Client: My target is CasB, a subunit of the CRISPR Cascade complex from Alphaproteobacteria. Its sequence is: MSETETAILGWWRQTLRPEEDTAFARALRARLRRADSALEVLSEPGVQRLVRPDVLPFLRARPLELARLAQVLAGVEKHGTARLAQLLGAGDPPKLSPLRFQRLIRAPEAELATALRRALPMAGKTCNVAALGRDLLNWTDPERGEATRIGWCFDYFGAPRPEHAGEAREEETDA

My starting design, a 72-residue minibinder, is: SSKSNSEKYWKFIELFFKFIEEAAEKFGDDDESNSKIRKLARKMLEIFLKEMLKAGDNMEEFFDRIKKKAEQ

Modelled complex:
């Protein structure tokens, strides 16, 4: 698990879903669910913990992504090893229809948080928090966003991801 | 190389999205149809991971070959 993934999962466990639920965590989750703007989300001291120097300080320069990350992860009730797209495609029929899944991963950036918040209940509000958080931070990157969506497609349809299809072979040296 | 494979994957996935849209129009949006579409799509992805573009094929021909094999 990467440093970024570790930080996201750690923040979620400490702030949103501690093992012993707290009034602070319950109230924060409720406010994040009700928030209608990035400003409301970013005003939360619990959300600002993510941008502390020893956590993910680079997110200070990416406020809309920070807000989306916090709002989406507030909708996750339980961390598990399965990735969200795997869960959405699980079952017969799948939890989310193939057409709706395609619309989810093609959602415009401004609609992504809403689309994911609607999808999470279909996965029982359970998923790999670290992976979801990493994917959200990569989503808008021109190259990493495409790779992320490709991975979700393989996850959803239940096929091995390309990067997990076999051992990487020694690459030819072409600098 | 890994960069060449990434471009190949994305071009395949673009055709794959178009296929899902067409299949949903043809089969509908009920539970049975969604199950069939997902099963066919999964098989296509599994075949894609094992197949290589043949000399002379373009991506559309490659996609059509994979689709036909998955429908068998």
């Amino acid at each position: 698990m990467s440093e970024t993934e570790t930080a996201i999962l750690g923040w979620w466990r400490q702030t949103l879903r501690p093992e012993e639920d707290t009034a602070f965590a319950r109230a924060l989750r409720a406010r994040l669910r009700r928030a209608d703007s990035a400003l409301e989300v970013l005003s939360e001291p619990g959300v600002q913990r993510l941008v502390r120097p020893d956590v993910l300080p680079f997110l200070r320069a990416r406020p809309l992504e920070l807000a989306r990350l916090a709002q989406v992860l507030a909708g996750v009730e339980k961390h598990g090893t399965a990735r969200l797209a795997q869960l959405l495609g699980a079952g017969d029929p799948p939890k989310l229809s193939p057409l709706r899944f395609q619309r989810l991963i093609r959602a415009p950036e401004a609609e992504l948080a809403t689309a994911l918040r609607r999808a999470l209940p279909m996965a029982g509000k359970t998923c790999n928090v670290a992976a979801l958080g990493r994917d959200l931070l990569n989503w808008t990157d021109p190259e990493r966003g495409e790779a992320t969506r490709i991975g979700w497609c393989f996850d959803y349809f239940g096929a091995p991801r390309p990067e997990h299809a076999g051992e990487a072979r020694e690459e030819e040296t072409d600098a | 190389s890994s960069k060449s494979n990434s471009e190949k994957y994305w071009k395949f996935i673009e055709l794959f999205f178009k296929f899902i849209e067409e299949a949903a129009e043809k089969f509908g949006d009920d539970d049975e149809s969604n199950s069939k579409i997902r099963k066919l799509a999964r098989k296509m992805l599994e075949i894609f991971l094992k197949e290589m573009l043949k000399a002379g094929d373009n991506m559309e021909e490659f996609f059509d070959r994979i689709k036909k094999k998955a429908e068998q």

Where does it sit?

Consultant: Two binder helices lie against target helices and loops spanning Gly89 to Arg106 and Glu146 to Pro162. Every structure and outcome here is computed, so none is a measurement.

Client: Would you expect binder swaps isoleucine 20 to leucine and glutamate 21 to arginine to weaken binding?

Consultant: Yes, much weaker binding is predicted. In the first helix, Leu20 keeps the target's Phe157 but loses Pro98. Arg21 still hydrogen-bonds to target Gln102 and reaches Leu99, but the salt bridge to Arg106 is gone. Putting like charges together probably hurts, though neither swap is isolated.

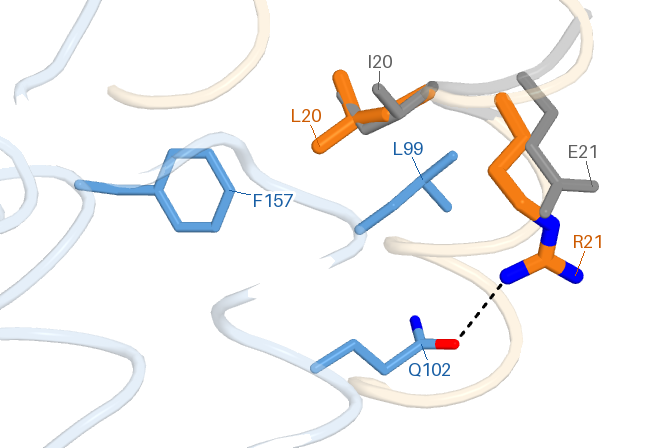
Isoleucine 20 to leucine and glutamate 21 to arginine near target Leu99, Gln102 and Phe157, with old side chains gray, new ones orange and target residues blue. Here and below, any dashes link polar atoms that lie close in one sampled model; only those that persist from model to model count as bonds in the text.

Client: Which way, if any, does arginine 38 to histidine move binding?

Consultant: Sharply upward in the prediction, making this mutant the current lead. Like arginine, His38 in the second helix hydrogen-bonds to the backbone of target Gly89 and Tyr156. It stays against Pro94 and Phe157, and now leans on Tyr156 instead of Gly89. A compact ring may fit this niche better than a long, flexible, charged chain.

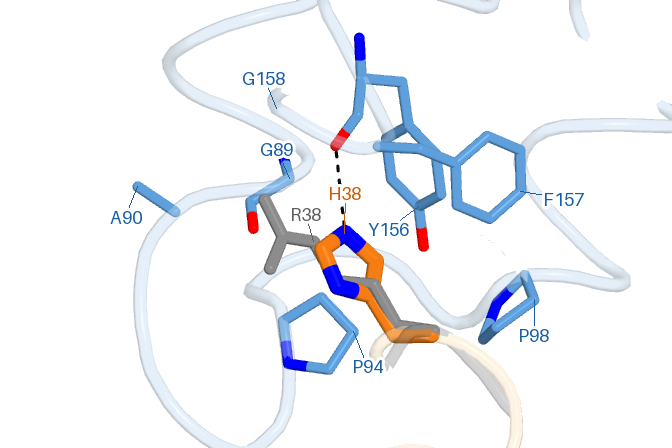
Arginine 38 to histidine among target Gly89, Pro94, Tyr156 and Phe157.

Client: Do isoleucine 20 to leucine and aspartate 29 to leucine make the binder less effective?

Consultant: No, it is predicted to be about equally effective, so neither is kept. Leu20 again loses target Pro98, while loop position 29 merely brushes Leu99 instead of Ser97. That points toward Arg21 as the earlier problem.

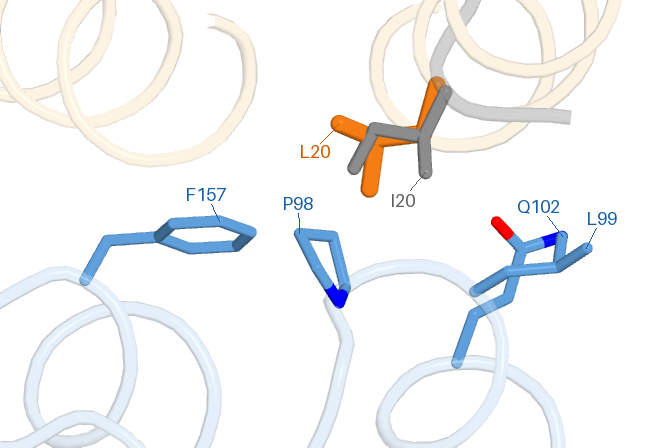
Isoleucine 20 to leucine near target Pro98 and Phe157.

Client: How does glutamate 46 to leucine stack up against the current lead?

Consultant: Roughly level in predicted binding, so the glutamate stays. It only skims the target loop, whereas Leu46 in the second helix settles against Ala159 and Pro160. Added nonpolar contact at this edge apparently earns little.

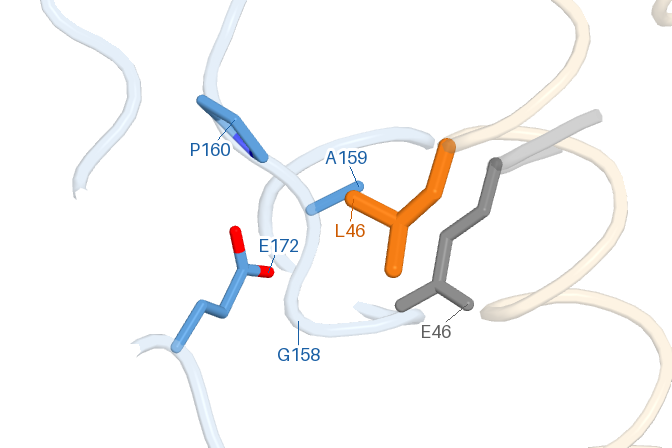
Leucine replacing glutamate 46 beside target Gly158, Ala159 and Pro160.

Client: Are leucine 45 to isoleucine and leucine 49 to isoleucine harmful or helpful?

Consultant: Very harmful, the prediction says. Ile45 retains the target's Phe154, Phe157 and Ala159, but Ile49 holds only Phe154, losing Pro160 and Pro162. Isoleucine branches closer to the backbone, which may spoil the second helix's fit to this hydrophobic patch.

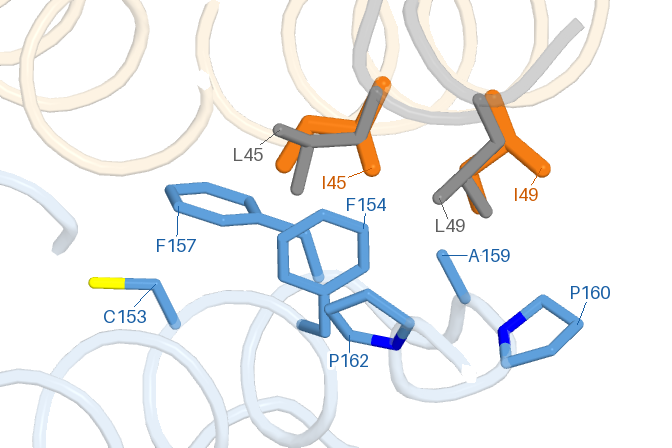
Leucines 45 and 49 to isoleucine near target Phe154, Phe157, Pro160 and Pro162.

Client: Which binds more tightly, the current lead or a mutant with serine 6 to aspartate and leucine 45 to isoleucine?

Consultant: The current lead, by a wide predicted margin. Ser6, early in the first helix, grazes target Ile150, while Asp6 hydrogen-bonds to His164. Ile45 keeps leucine's partners, but binder Trp10 loses target Arg149 and binder Arg42 loses Gly158. Ile45 features in both large drops, making it a suspect, though its own contacts don't explain them.

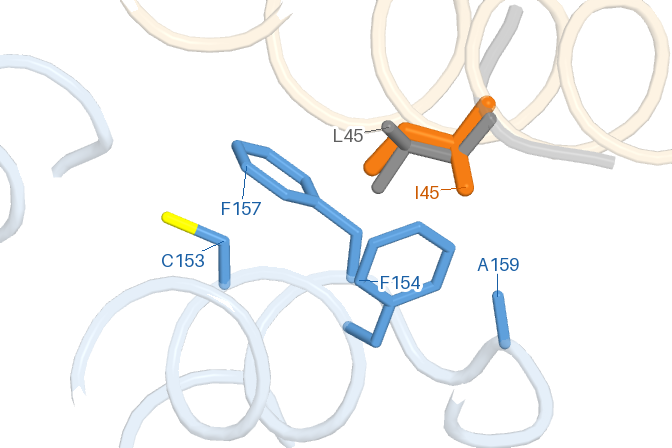
Leucine 45 to isoleucine beside target Phe154, Phe157 and Ala159.

Client: Would you anticipate weaker binding from tyrosine 9 to glutamine with phenylalanine 19 to leucine?

Consultant: No, better binding is expected, and this becomes the current lead. In the first helix, Tyr9 at this stage touches only target Pro162, while Gln9 reaches Ile150 too. Position 19 has no lasting target contact either way. The slimmer glutamine may let the helix settle, since binder Ile13 also gains Ile150, but the pair shares the credit.

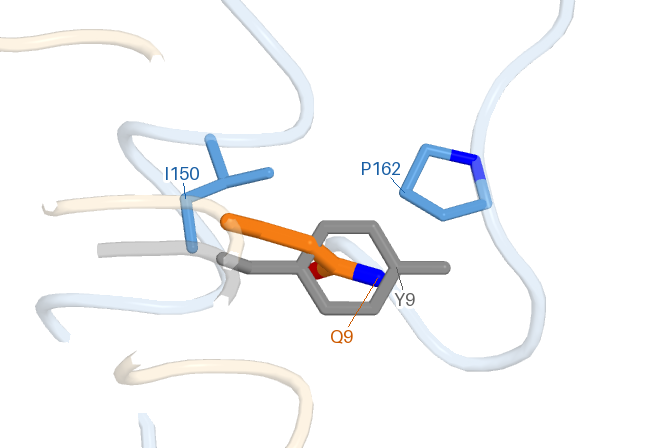
Tyrosine 9 to glutamine beside target Ile150 and Pro162.

Client: In what direction do serine 6 to valine and phenylalanine 16 to leucine move binding?

Consultant: Upward, as modelled, so both join the current lead. Val6 gives up a hydrogen bond that serine now makes to target Glu146, and only grazes that area. Leu16 meets target Phe157, which Phe16 no longer steadily touches, and binder Ile20 regains it too. Closer packing around that ring may explain the gain, though the swaps aren't separated.

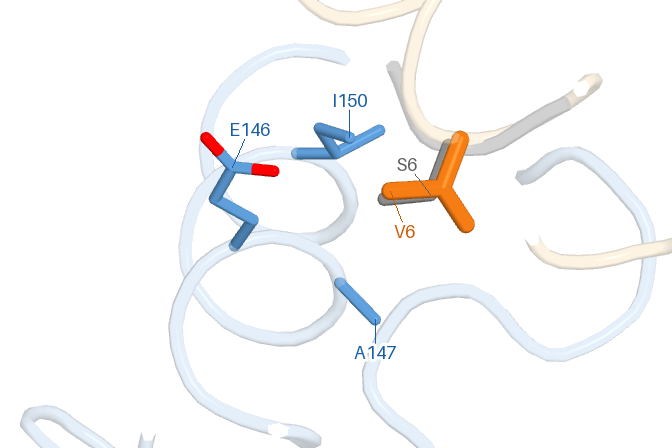
Serine 6 to valine near target Glu146, Ala147 and Ile150.

Client: Does glutamate 21 to leucine render the binder less effective?

Consultant: Yes, less effective by prediction, so it is dropped. Leu21 only brushes target Leu99 and Gln102, forfeiting the hydrogen bond to Gln102 and the salt bridge to Arg106. Together with the arginine mutant, this suggests the spot wants a negative charge.

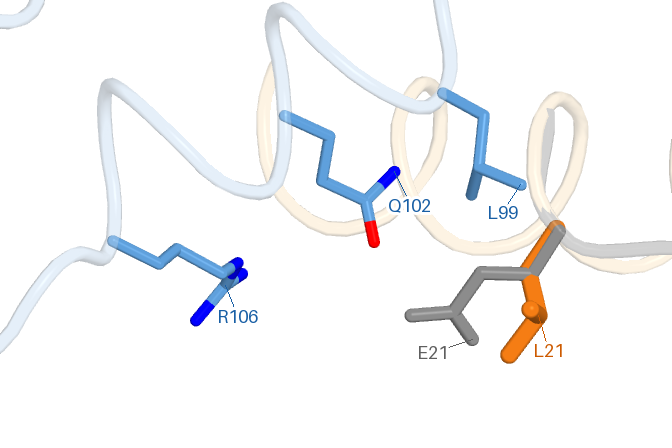
Glutamate 21 to leucine near target Leu99, Gln102 and Arg106.

Client: How do alanine 41 to serine and asparagine 58 to threonine compare with the current lead?

Consultant: About level in computed binding, and neither is adopted. Ser41 in the second helix rests against target Phe157 as alanine does, and loop position 58 makes no steady contact in either form.

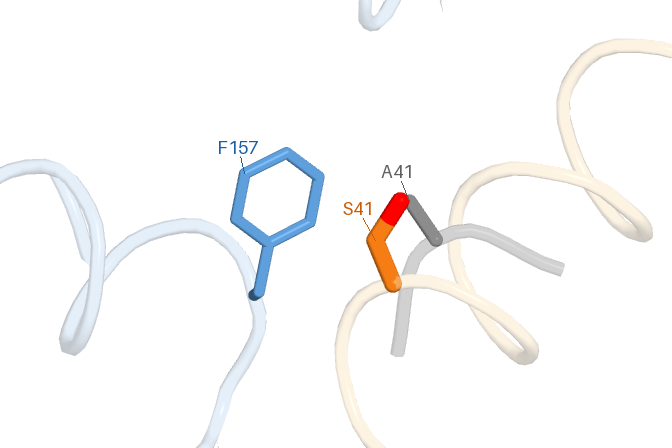
Alanine 41 to serine against target Phe157.

Client: Does arginine 42 to lysine help or harm the complex?

Consultant: Neither; it is predicted to be neutral, so the arginine remains. Both lie along target Phe157 and Gly158 from the second helix, probably using the hydrocarbon stem they share.

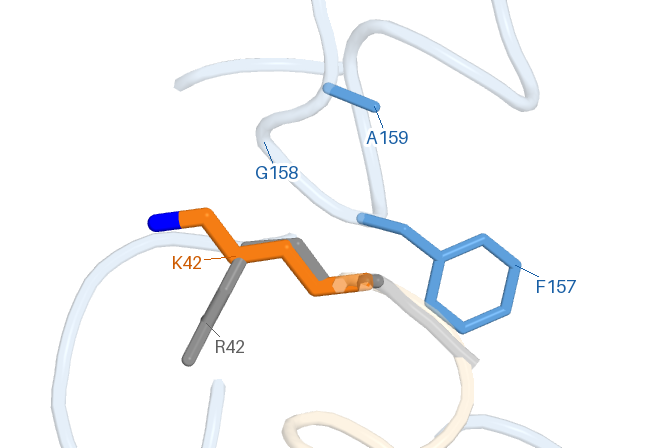
Arginine 42 to lysine beside target Phe157 and Gly158.

Client: Which binds tighter, the current lead or alanine 41 to serine alone?

Consultant: They look equivalent in the prediction, so the lead stands. The contact with target Phe157 persists, suggesting that either small side chain fits and the hydroxyl adds little.

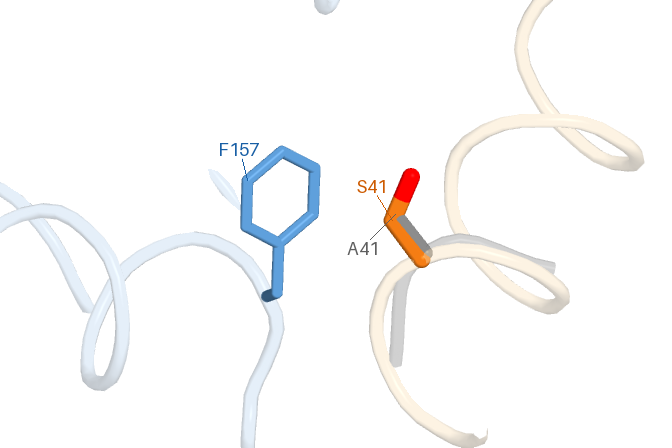
Alanine 41 to serine next to target Phe157.

Client: Should I expect weaker binding from reverting glutamine 9 to tyrosine and histidine 38 to arginine?

Consultant: Yes, far weaker binding is anticipated. Tyr9 touches target Ile150 and Pro162 just as glutamine does. Arg38 keeps all of histidine's partners and adds packing against Gly89, while binder Leu16 loses Phe157. These contacts hardly explain so large a fall, but it agrees with the earlier preference for histidine.

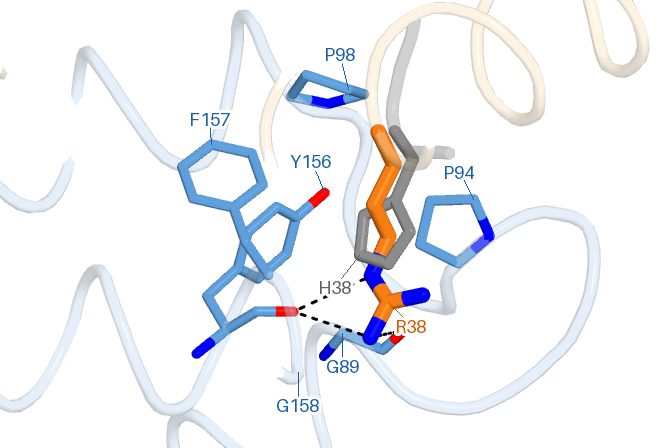
Histidine 38 to arginine among target Gly89, Pro94, Tyr156 and Phe157.

Client: Where do serine 2 to lysine and arginine 42 to lysine move binding?

Consultant: It is predicted to stay put, and so does the current lead. Position 2, at the start of the first helix, has no lasting hold on the target, and Lys42 preserves the contacts with target Phe157 and Gly158.

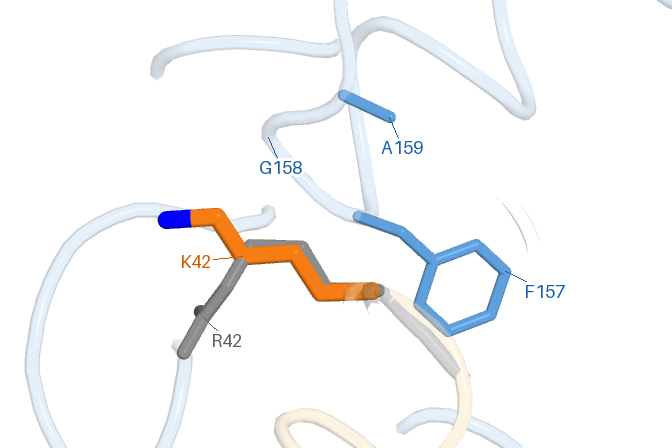
Arginine 42 to lysine near target Phe157, Gly158 and Ala159.

Client: Is the binder less effective with alanine 41 to serine and arginine 42 to lysine together?

Consultant: No, it is modelled as equally effective, and the pair is left out. Both still meet target Phe157, and Lys42 keeps Gly158, as when each is swapped alone.

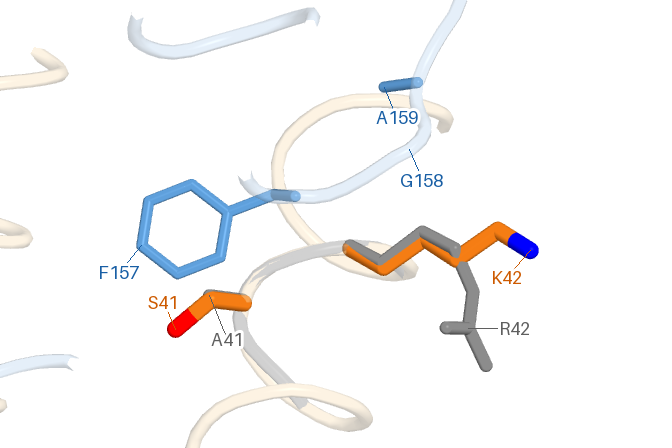
Alanine 41 to serine and arginine 42 to lysine beside target Phe157 and Gly158.

Client: How does aspartate 30 to serine measure up?

Consultant: Roughly even with the current lead in predicted binding, so it isn't kept. Neither residue at this loop position engages the target steadily. Binder Leu45 picks up target Ala159, to no evident benefit.

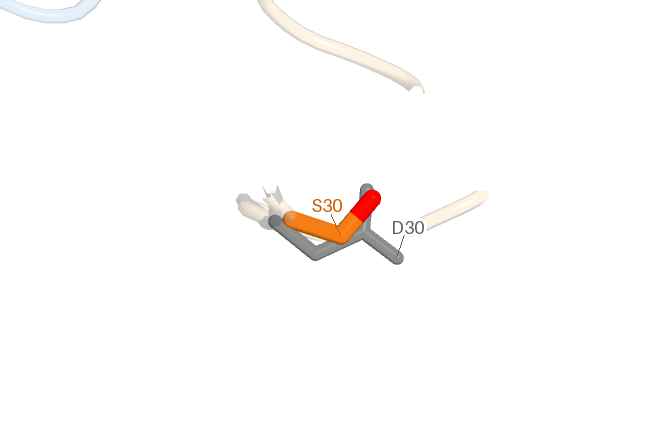
Aspartate 30 to serine, with no target residue close enough to draw.

Client: Is lysine 11 to glutamate harmful or helpful?

Consultant: Roughly neutral, by prediction, so the lysine stays. This first-helix position has no stable target contact before or after, which probably explains why reversing its charge matters little.

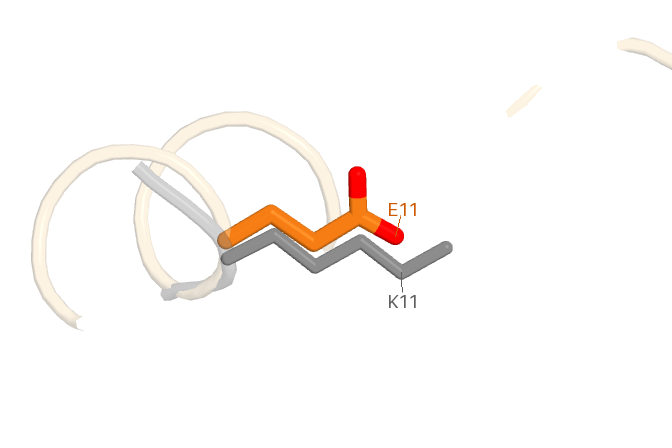
Lysine 11 to glutamate, with no target residue within drawing range.

Client: Which design comes out best overall?

Consultant: The one carrying serine 6 to valine, tyrosine 9 to glutamine, phenylalanine 16 to leucine, phenylalanine 19 to leucine and arginine 38 to histidine. It is predicted to bind far better than the start, with a confidently modelled interface. Its sequence is: SSKSNVEKQWKFIELLFKLIEEAAEKFGDDDESNSKIHKLARKMLEIFLKEMLKAGDNMEEFFDRIKKKAEQ

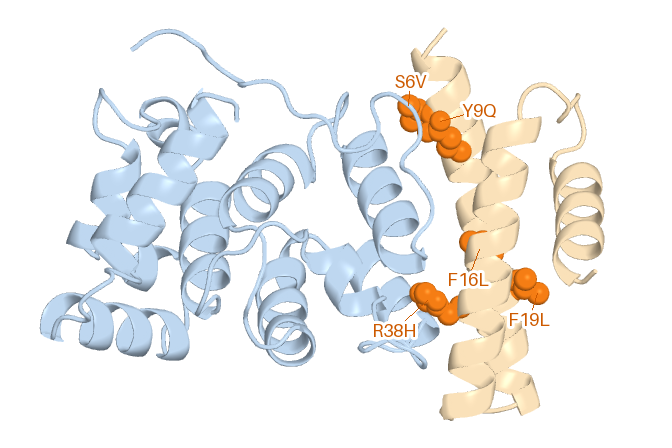
The whole final complex, with the target pale blue, the binder pale orange and side chains that differ from the start as orange spheres.

Client: So what does this target want from a binder?

Consultant: The predictions favor a hydrophobic center with well-placed polar contacts around it. Binder Leu16, Ile20, a small residue at 41 and arginine or lysine at 42 surround target Phe157, while Leu45 and Leu49 cover Phe154. Histidine at 38, bonding to the backbone of target Gly89 and Tyr156, is the clearest single gain. Glutamate at 21 suits target Gln102 and Arg106. Val6, Gln9, Leu16 and Leu19 are favored, but only as parts of paired swaps.

Binder Trp10, Ile13 and Phe17 supply further nonpolar packing, and Ser35 and Lys39 pair with target Asp92, though none of these is varied. The predictions argue against arginine at 38, against losing the acid at 21 and, less conclusively, against isoleucine at 45 or 49. Swaps at the fringe, such as 46, or away from the target, such as 11 and 30, offer little expected gain.